# Mutating an antibody Fv against a Thalassotalea DUF3081 protein

Target, a DUF3081 domain-containing protein from Thalassotalea: MENLIDNKLALTAFERITRLGEKTDTGYQFQGVSAWQDYDGYTCFLGYNDVTMTLMFHGKYDIEYSTSDSLKQFMKKINLICAD

Starting Fv: VH: DVQLQQSGAELVRPGASVKLSCKASGYTDPFYAMHWVKQTPVHGLEWIGAILMFLDFSAYSQKFKGKATKTADKSSSTAYMELRSLTSEDSAVYYCTIAEEGEAVLAYWGQGTLVTVSS VL: DIVMTQSPKSMSMSVGERVTLSCKASENIDDDLSWYQQKPEQSPKLLIYGASTRDTGVPDRFTGSGSATDFTLTLSSVQAEDLADYYCGQIYKTAATFGAGTKLELK

The two are predicted to dock like this:
């Protein structure tokens, strides 16, 4: 399941959210998706509803979600954010 | 296949800056992160940070924030690392290295650049 | 940061002996442990990744094992060309960290 997601697309969305989004207490938010980082900035996170995606600089990722529908909605948001 | 070619050894004075380079070749996927590692006899291998080549987006070890700055030239597949305000503590061999895509491993290493800081 | 602790610091042996090197992680890193060989004046060379998977071209005498926090590298029969420093390292959920290394010397 985790390997069904384009990691490059997700990192592109992360960069766009942090550049174009509004600052929040924990990070940034853009078009309903939250982005934040750990202490070193090595681990990047994307959040939408019950979905949390964890991204690292070697291309492995982890994603937690409740249902396949939650994952599908998350992916729609990520694709929309990366679209011009 | 993958080869990382680093710039030559540097002999520099305290307080100066140095800019190291690492050129990647033989890598067909433009998505990768270039990692930098410092090696000294006292501290061994220490991760400095990484840069995503396709986004020019970086992470830094807390120890090296303010010391190291990384940039990338995606069109030439070259990563750069500038070390500033050099002291004798910065004398080391510096490696660039690339993770195997989709694996949590630093698989490909450059030959290393020796930086010597002396008065 | 995840601390990687290697033992022993150094080891002297004869050609043909079996050698076991230890690496312990301060936190669970699943199987995301790598082993590197570094010969004098050379860069680190990947030997094992995923705790037990040999990199291409690595001789069968090198065997990695372990998971979670306790890992080993075993050489079934040491050869003269195996004289080197050996490092373990991780780069999974946090920034990369490496052990202090084990120096392998021949008697």
């Amino acid at each position: 399941m985790e390997n069904l997601i384009d990691n490059k697309l997700a990192l592109t969305a992360f960069e766009r959210i942090t550049r174009l989004g509004e600052k929040t207490d924990t990070g940034y938010q853009f078009q309903g998706v939250s982005a934040w980082q750990d202490y070193d900035g090595y681990t990047c996170f994307l959040g939408y509803n019950d979905v949390t995606m964890t991204l690292m600089f070697h291309g492995k990722y982890d994603i937690e979600y409740s249902t396949s529908d939650s994952l599908k909605q998350f992916m729609k948001k990520i694709n929309l954010i990366c679209a011009d | 296949d993958v080869q990382l070619q680093q710039s030559g050894a540097e002999l520099v004075r305290p307080g100066a800056s140095v800019k190291l380079s690492c050129k990647a070749s033989g890598y067909t996927d433009p998505f990768y992160a270039m990692h930098w590692v410092k090696q000294t006899p006292v501290h061994g291998l220490e991760w400095i940070g990484a840069i995503l080549m396709f986004l020019d987006f970086s992470a830094y070890s807390q120890k090296f924030k303010g010391k190291a700055t990384k940039t990338a030239d995606k069109s030439s597949s070259t990563a750069y690392m500038e070390l500033r305000s050099l002291t004798s503590e910065d004398s080391a061999v510096y490696y660039c290295t690339i993770a195997e895509e989709g694996e949590a491993v630093l698989a490909y290493w450059g030959q290393g650049t020796l930086v010597t800081v002396s008065s | 940061d995840i601390v990687m602790t290697q033992s022993p610091k150094s080891m002297s042996m004869s050609v043909g002996e079996r050698v076991t090197l230890s690496c312990k992680a301060s936190e669970n890193i699943d199987d995301d442990l790598s082993w590197y060989q570094q010969k004098p004046e050379q860069s680190p060379k990947l030997l094992i990744y995923g705790a037990s998977t040999r990199d291409t071209g690595v001789p069968d005498r090198f065997t990695g094992s372990g998971s979670a926090t306790d890992f080993t590298l075993t050489l079934s029969s040491v050869q003269a060309e195996d004289l080197a420093d050996y490092y373990c390292g991780q780069i999974y959920k946090t920034a990369a960290t490496f052990g202090a290394g084990t120096k392998l010397e021949l008697k």

H: and L: mark the antibody's heavy and light chains, each numbered sequentially; unprefixed residues belong to the target. The site spans a helix carrying Lys8, Leu11 and Glu15, strands carrying Tyr42, Phe57 and Lys60, and a loop at His58. All structures and binding effects are model predictions, and experiments might disagree.

## H:S58A

H:Ser58, in CDR-H2, only grazes Phe57. Predicted binding is unchanged with alanine. The contact stays marginal, so the hydroxyl seems to contribute little. The starting design remains the parent sequence.

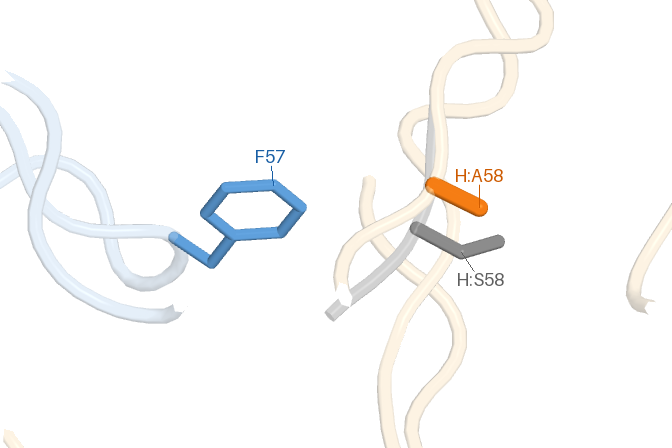
H:S58A beside Phe57, with the old side chain gray, the new one orange and target residues blue. Throughout, dashed lines are the polar contacts of just the one model drawn; the discussion ignores those that don't recur across predictions.

## H:A33E, H:M34I and H:L55I

In CDR-H1, H:Ala33 rests against Phe57 and H:Met34 has no stable target contact. H:Leu55, in CDR-H2, lies along Leu11, Thr12 and Glu15.

The variant comes out level in the prediction and is set aside. H:Glu33 hydrogen-bonds to the backbone and side chain of His58, H:Ile55 trades Thr12 for Phe14, and H:Ile34 stays off the target. The pose shifts and H:Gln62 loses Tyr39, so gains and losses may cancel.

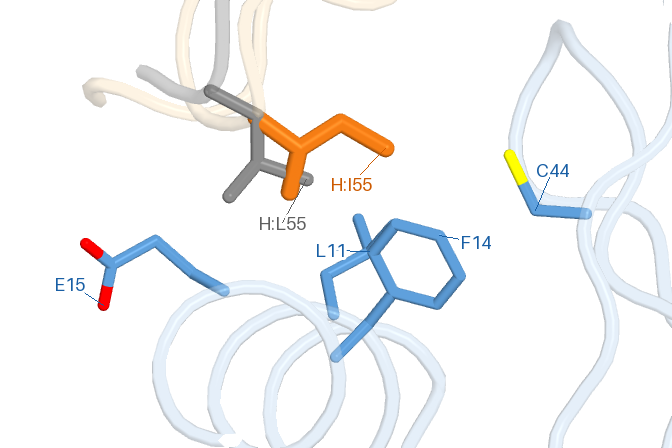
H:L55I with Leu11, Phe14, Glu15 and Cys44, the old binder superposed on the new pose.

## H:A33E, H:L55I and L:Y92H

The same mutations at H:Ala33, against Phe57, and H:Leu55, on the helix, now accompany one in CDR-L3, where L:Tyr92 bonds to His58 through its backbone.

Predicted binding is improved, and this becomes the parent sequence. The pose shifts again, with H:Glu33 bonding to His58 and H:Ile55 reaching Phe14, while the backbone of L:His92 bonds to Lys60. Adding L:Y92H, omitting H:M34I, or both could explain the difference from the previous variant.

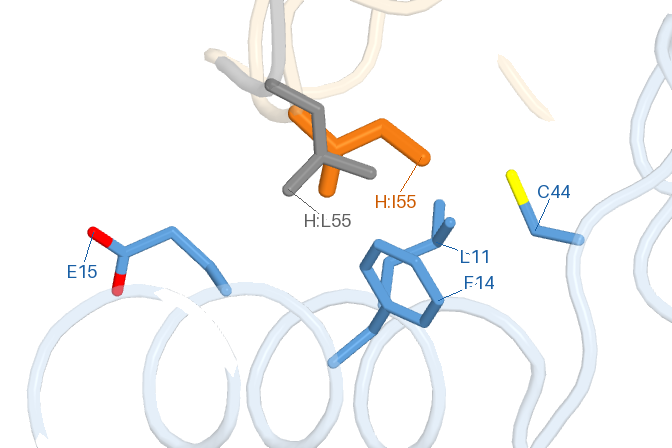
H:L55I among Leu11, Phe14, Glu15 and Cys44, with the old binder overlaid on the new pose.

## H:E101N

H:Glu101, in CDR-H3, lies against Lys8. Asparagine comes out ahead in the prediction and is carried forward. It keeps that contact and adds a hydrogen bond to Asn7. The glutamate makes no salt bridge with Lys8, so a shorter, neutral amide probably suits this polar spot better.

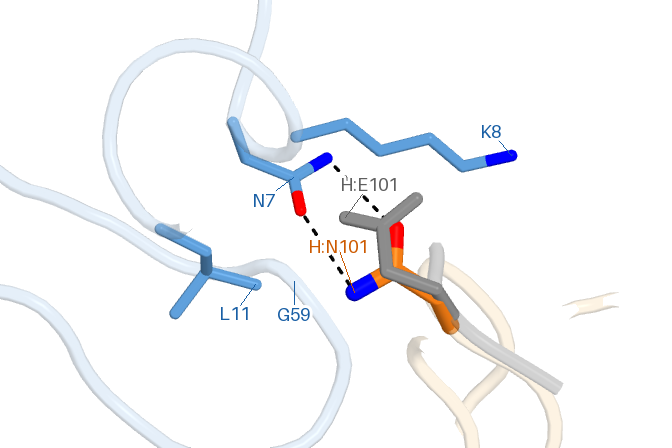
H:E101N near Asn7, Lys8, Leu11 and Gly59.

## H:D29W, H:E33Y and H:I55Y

In the parent sequence, H:Asp29 of CDR-H1 forms a salt bridge with Lys8, H:Glu33 bonds to His58, and H:Ile55 contacts Leu11, Phe14 and Glu15.

These mutations are expected to hurt badly and are dropped. The complex cannot be placed reliably, so its contacts are unknown. Replacing the carboxylates and adding bulky rings could both disrupt the fit.

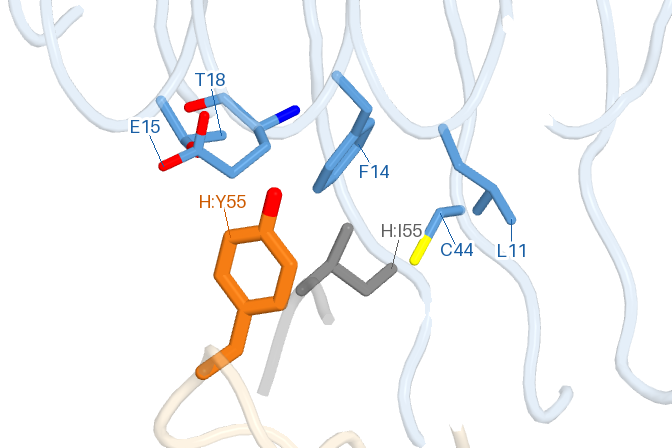
H:I55Y near Leu11, Phe14, Glu15 and Thr18, with the variant superposed on the earlier pose.

## L:I91Q

L:Ile91, in CDR-L3, leans on His58 and bonds to it through its backbone. Glutamine makes no appreciable difference to predicted binding and is not kept. It adds a side-chain hydrogen bond to His58, but H:Glu33 and L:Lys93 each lose a bond to that residue, suggesting an even exchange.

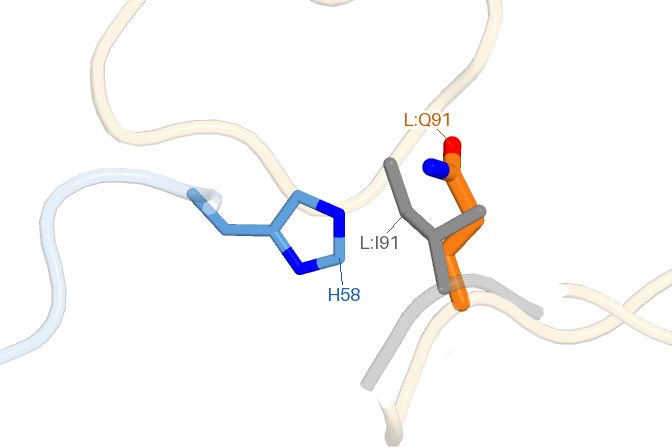
L:I91Q next to His58.

## H:F57G, H:G102S and L:D32N

H:Phe57, in CDR-H2, covers Gln37, Tyr39, Tyr42, Thr43, Cys44 and the target's own Phe57. H:Gly102, in CDR-H3, pairs backbone to backbone with His58, and L:Asp32, in CDR-L1, forms a salt bridge with Lys60.

Predicted binding is sharply reduced, and the parent sequence stays. No dependable pose emerges. Losing the broadly packed ring is a plausible cause, as are the lost charge pair and a more constrained CDR-H3 backbone.

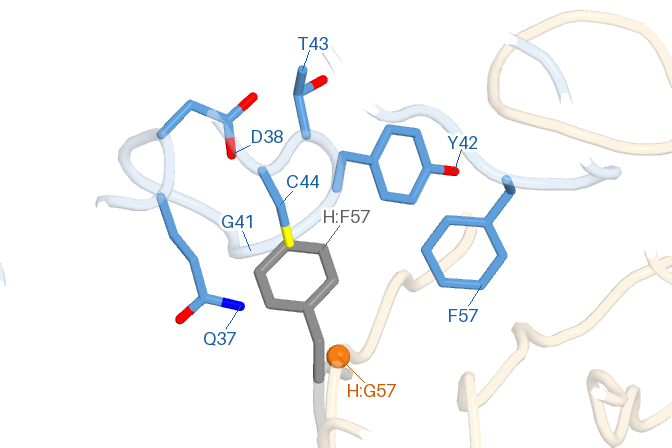
H:F57G with Gln37, Tyr42, Thr43, Cys44 and Phe57.

## H:I55F, H:F57L and H:E103F

H:Ile55 sits on the helix, H:Phe57 spreads over the strands, and H:Glu103, in CDR-H3, just brushes His58.

The variant falls far behind in the prediction and is discarded. Its pose is too uncertain to read. Redistributing bulk across CDR-H2 may spoil its shape match, though the ring added to CDR-H3 could also be responsible.

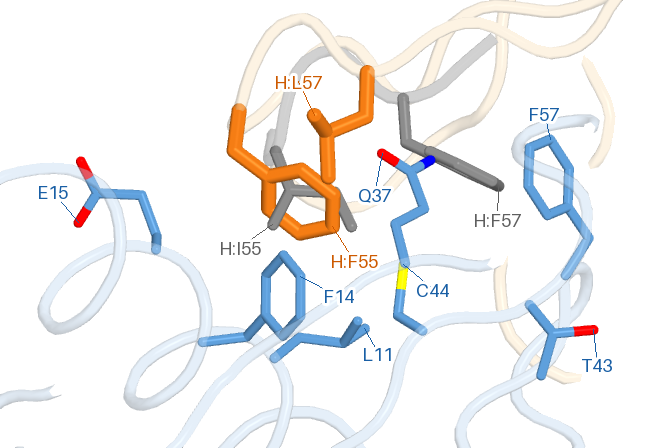
H:F57L and H:I55F near Leu11, Phe14, Glu15, Gln37, Cys44 and Phe57.

## L:T94S

L:Thr94, in CDR-L3, touches Tyr42 and Phe57. Serine is expected to hurt, so threonine stays. The smaller residue keeps Tyr42 but loses Phe57, which suggests that the threonine methyl fills useful space beside these rings.

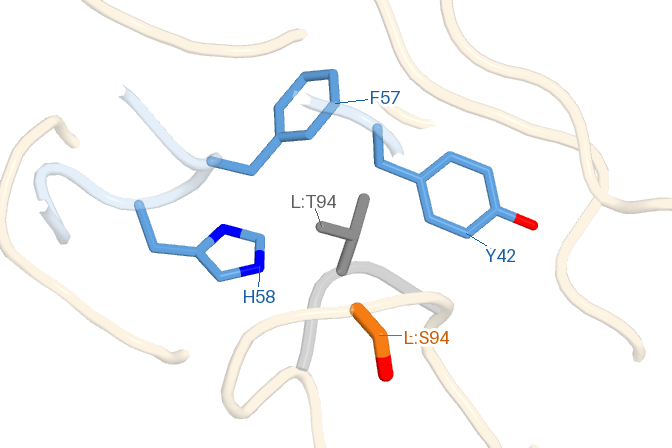
L:T94S beside Tyr42, Phe57 and His58.

## H:L52K, H:F57L and L:I91Y

H:Leu52, in CDR-H2, contacts the target's Phe57, H:Phe57 covers the strand patch, and L:Ile91 meets His58.

Predicted binding is reduced, and none is retained. H:Lys52 still touches Phe57 but brings charge to a hydrophobic surface. H:Leu57 no longer reaches Tyr39, Tyr42 or Thr43. L:Tyr91 keeps its packing, but it, H:Glu33 and L:Lys93 all lose hydrogen bonds to His58. Any of these changes could contribute.

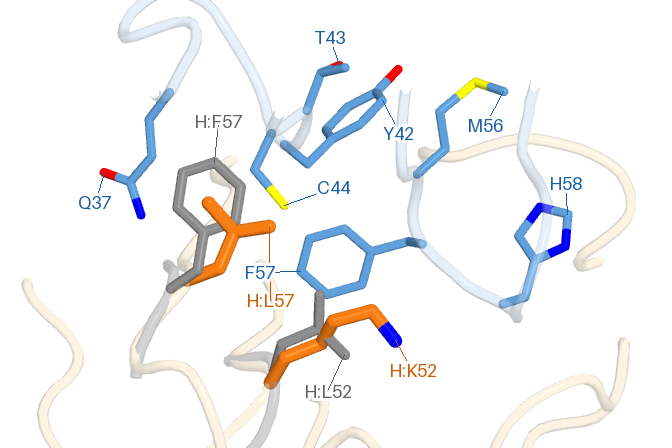
H:F57L and H:L52K with Gln37, Tyr42, Cys44, Phe57 and His58.

## H:A50S, H:I51L and H:A104P

In CDR-H2, H:Ala50 sits against Phe57 and H:Ile51 skims it. H:Ala104, in CDR-H3, lightly touches His58.

This set comes out behind in the prediction and is dropped. H:Ser50 and H:Leu51 keep the old contacts, while H:Pro104 has no lasting one. So little change does not explain the result; a hydroxyl against Phe57 or a stiffened loop might.

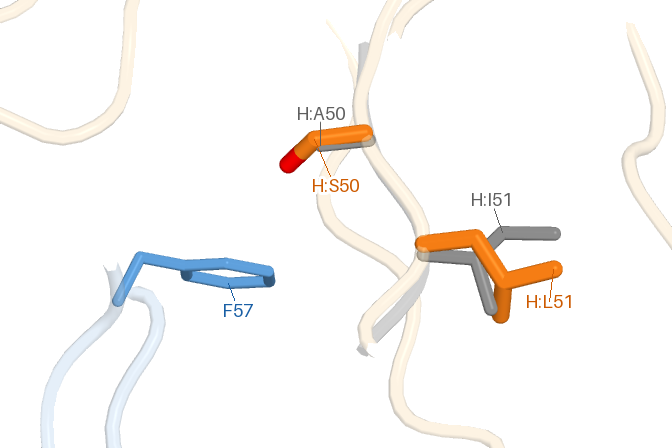
H:A50S and H:I51L beside Phe57.

## H:E33W, H:F54Q and H:N101H

H:Glu33 bonds to His58, H:Phe54 of CDR-H2 lies over Leu11, Thr12 and Glu15, and H:Asn101 bonds to Asn7.

A large drop in predicted binding leaves the parent sequence in place. H:Trp33 touches Phe57 and His58 without hydrogen bonds, H:Gln54 leaves the helix, and H:Phe57 loses Tyr42 and Thr43. H:His101 preserves the Asn7 bond, making the other two mutations likelier causes.

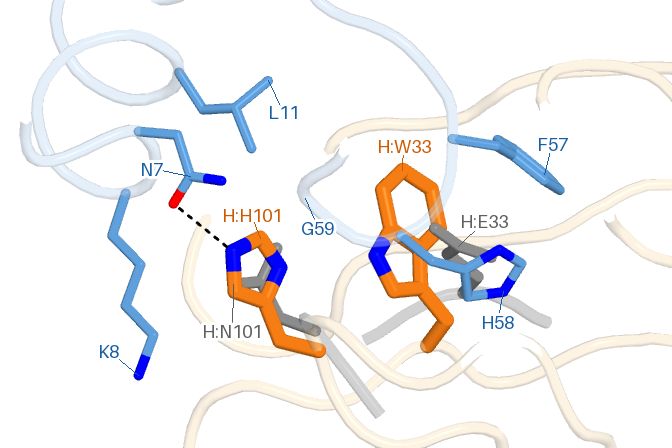
H:E33W and H:N101H with Asn7, Lys8, Phe57, His58 and Gly59.

## H:F31R

H:Phe31, in CDR-H1, nestles against Lys8 and Leu11. Arginine is expected to hurt severely and is not adopted. It keeps Lys8 but loses Leu11, and H:Phe54 slips off Glu15. The likely cost is lost hydrophobic cover on Leu11, together with a positive charge beside Lys8.

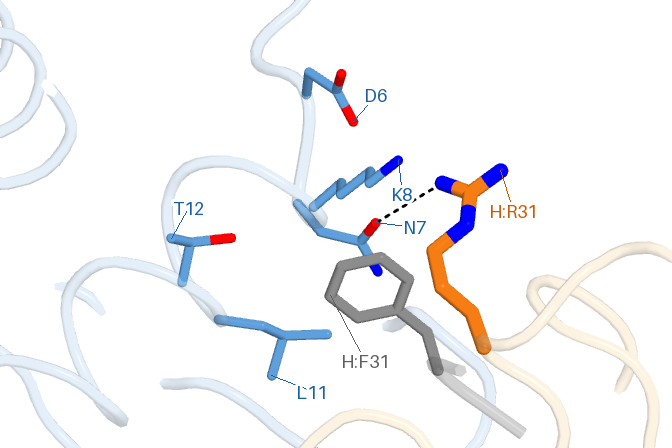
H:F31R near Asp6, Asn7, Lys8, Leu11 and Thr12.

## H:F31I, H:F57Y and L:I91V

The original side chains contact Lys8 and Leu11 (H:Phe31), the strand patch (H:Phe57) and His58 (L:Ile91).

Predicted binding is greatly reduced, so the parent sequence stands. In a shifted pose, H:Ile31 loses the helix, L:Val91 makes only glancing contacts, and the H:Asp29 salt bridge breaks. H:Tyr57 bonds to the Gly41 backbone and reaches Phe14, but gives up Gln37, Tyr39, Tyr42 and Thr43. Shorter side chains and a repositioned ring may share the blame.

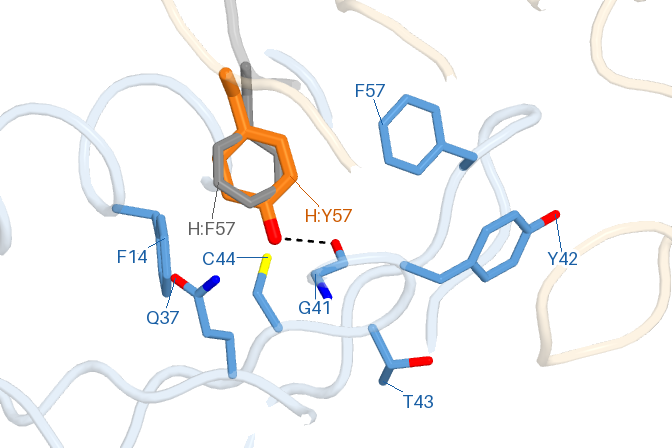
H:F57Y with Phe14, Gly41, Tyr42, Cys44 and Phe57, the old binder superposed on the new pose.

## H:F54L, H:A104F and L:I91L

H:Phe54 covers Leu11, Thr12 and Glu15, H:Ala104 hardly reaches His58, and L:Ile91 both touches and bonds to His58.

The combination is expected to help, and all three are kept. H:Leu54 retains Leu11 and Glu15, while H:Phe104 extends across His58 and Lys60. L:Leu91 stays against His58 without its backbone bond, and L:Thr94 gains one. The added aromatic packing is a plausible reason, though no variant isolates it.

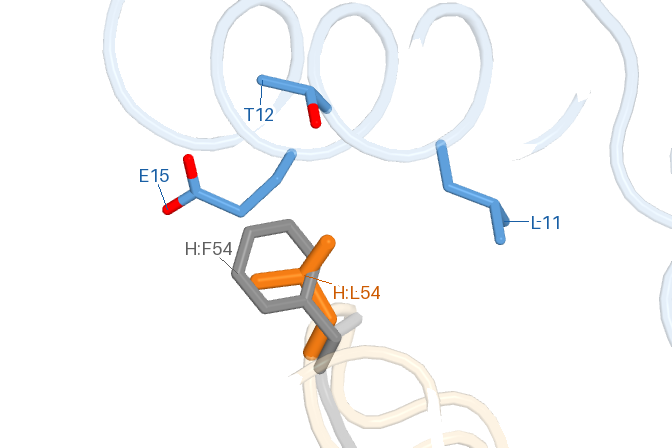
H:F54L beside Leu11, Thr12 and Glu15.

## The resulting design

The best design carries H:A33E, H:F54L, H:L55I, H:E101N, H:A104F, L:I91L and L:Y92H. Its predicted binding is far better than that of the starting Fv, and its interface is modelled with confidence.

Final Fv: VH: DVQLQQSGAELVRPGASVKLSCKASGYTDPFYEMHWVKQTPVHGLEWIGAILMLIDFSAYSQKFKGKATKTADKSSSTAYMELRSLTSEDSAVYYCTIAENGEFVLAYWGQGTLVTVSS VL: DIVMTQSPKSMSMSVGERVTLSCKASENIDDDLSWYQQKPEQSPKLLIYGASTRDTGVPDRFTGSGSATDFTLTLSSVQAEDLADYYCGQLHKTAATFGAGTKLELK

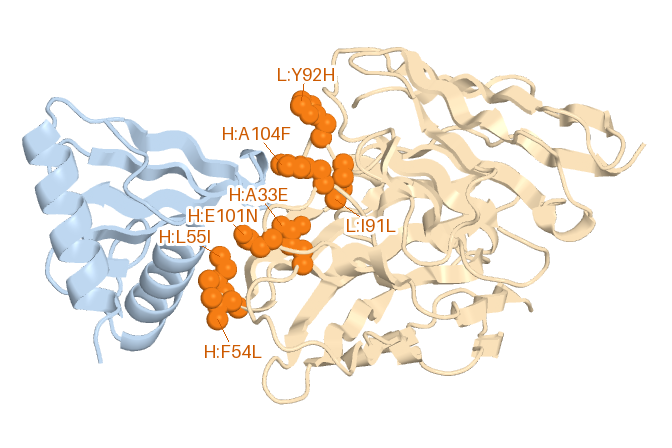
The final complex, target pale blue and binder pale orange, with side chains that differ from the start as orange spheres.

## What this target wants

On the helix, the predictions favor hydrophobic cover for Leu11 and Phe14, supplied by H:Phe31, H:Leu54 and H:Ile55. Polar partners lie alongside: H:Asn101 for Asn7, and H:Asp29 for Lys8.

Around Tyr42 and Phe57, they favor the broad ring of H:Phe57 and the methyl-bearing L:Thr94, with H:Ala50 and H:Leu52 close by. His58 takes hydrogen bonds from H:Glu33 and the CDR-H3 and CDR-L3 backbones, flanked by H:Phe104 and L:Leu91.

The clearest things to avoid are arginine at H:31 and serine at L:94, each predicted to hurt alone. Replacing H:Phe57, or putting an aromatic at H:33 or H:55, also accompanies weaker predicted binding, but is tested only in combination. A new hydrogen bond seems to help when it adds to existing contacts, and to offer little when it displaces others.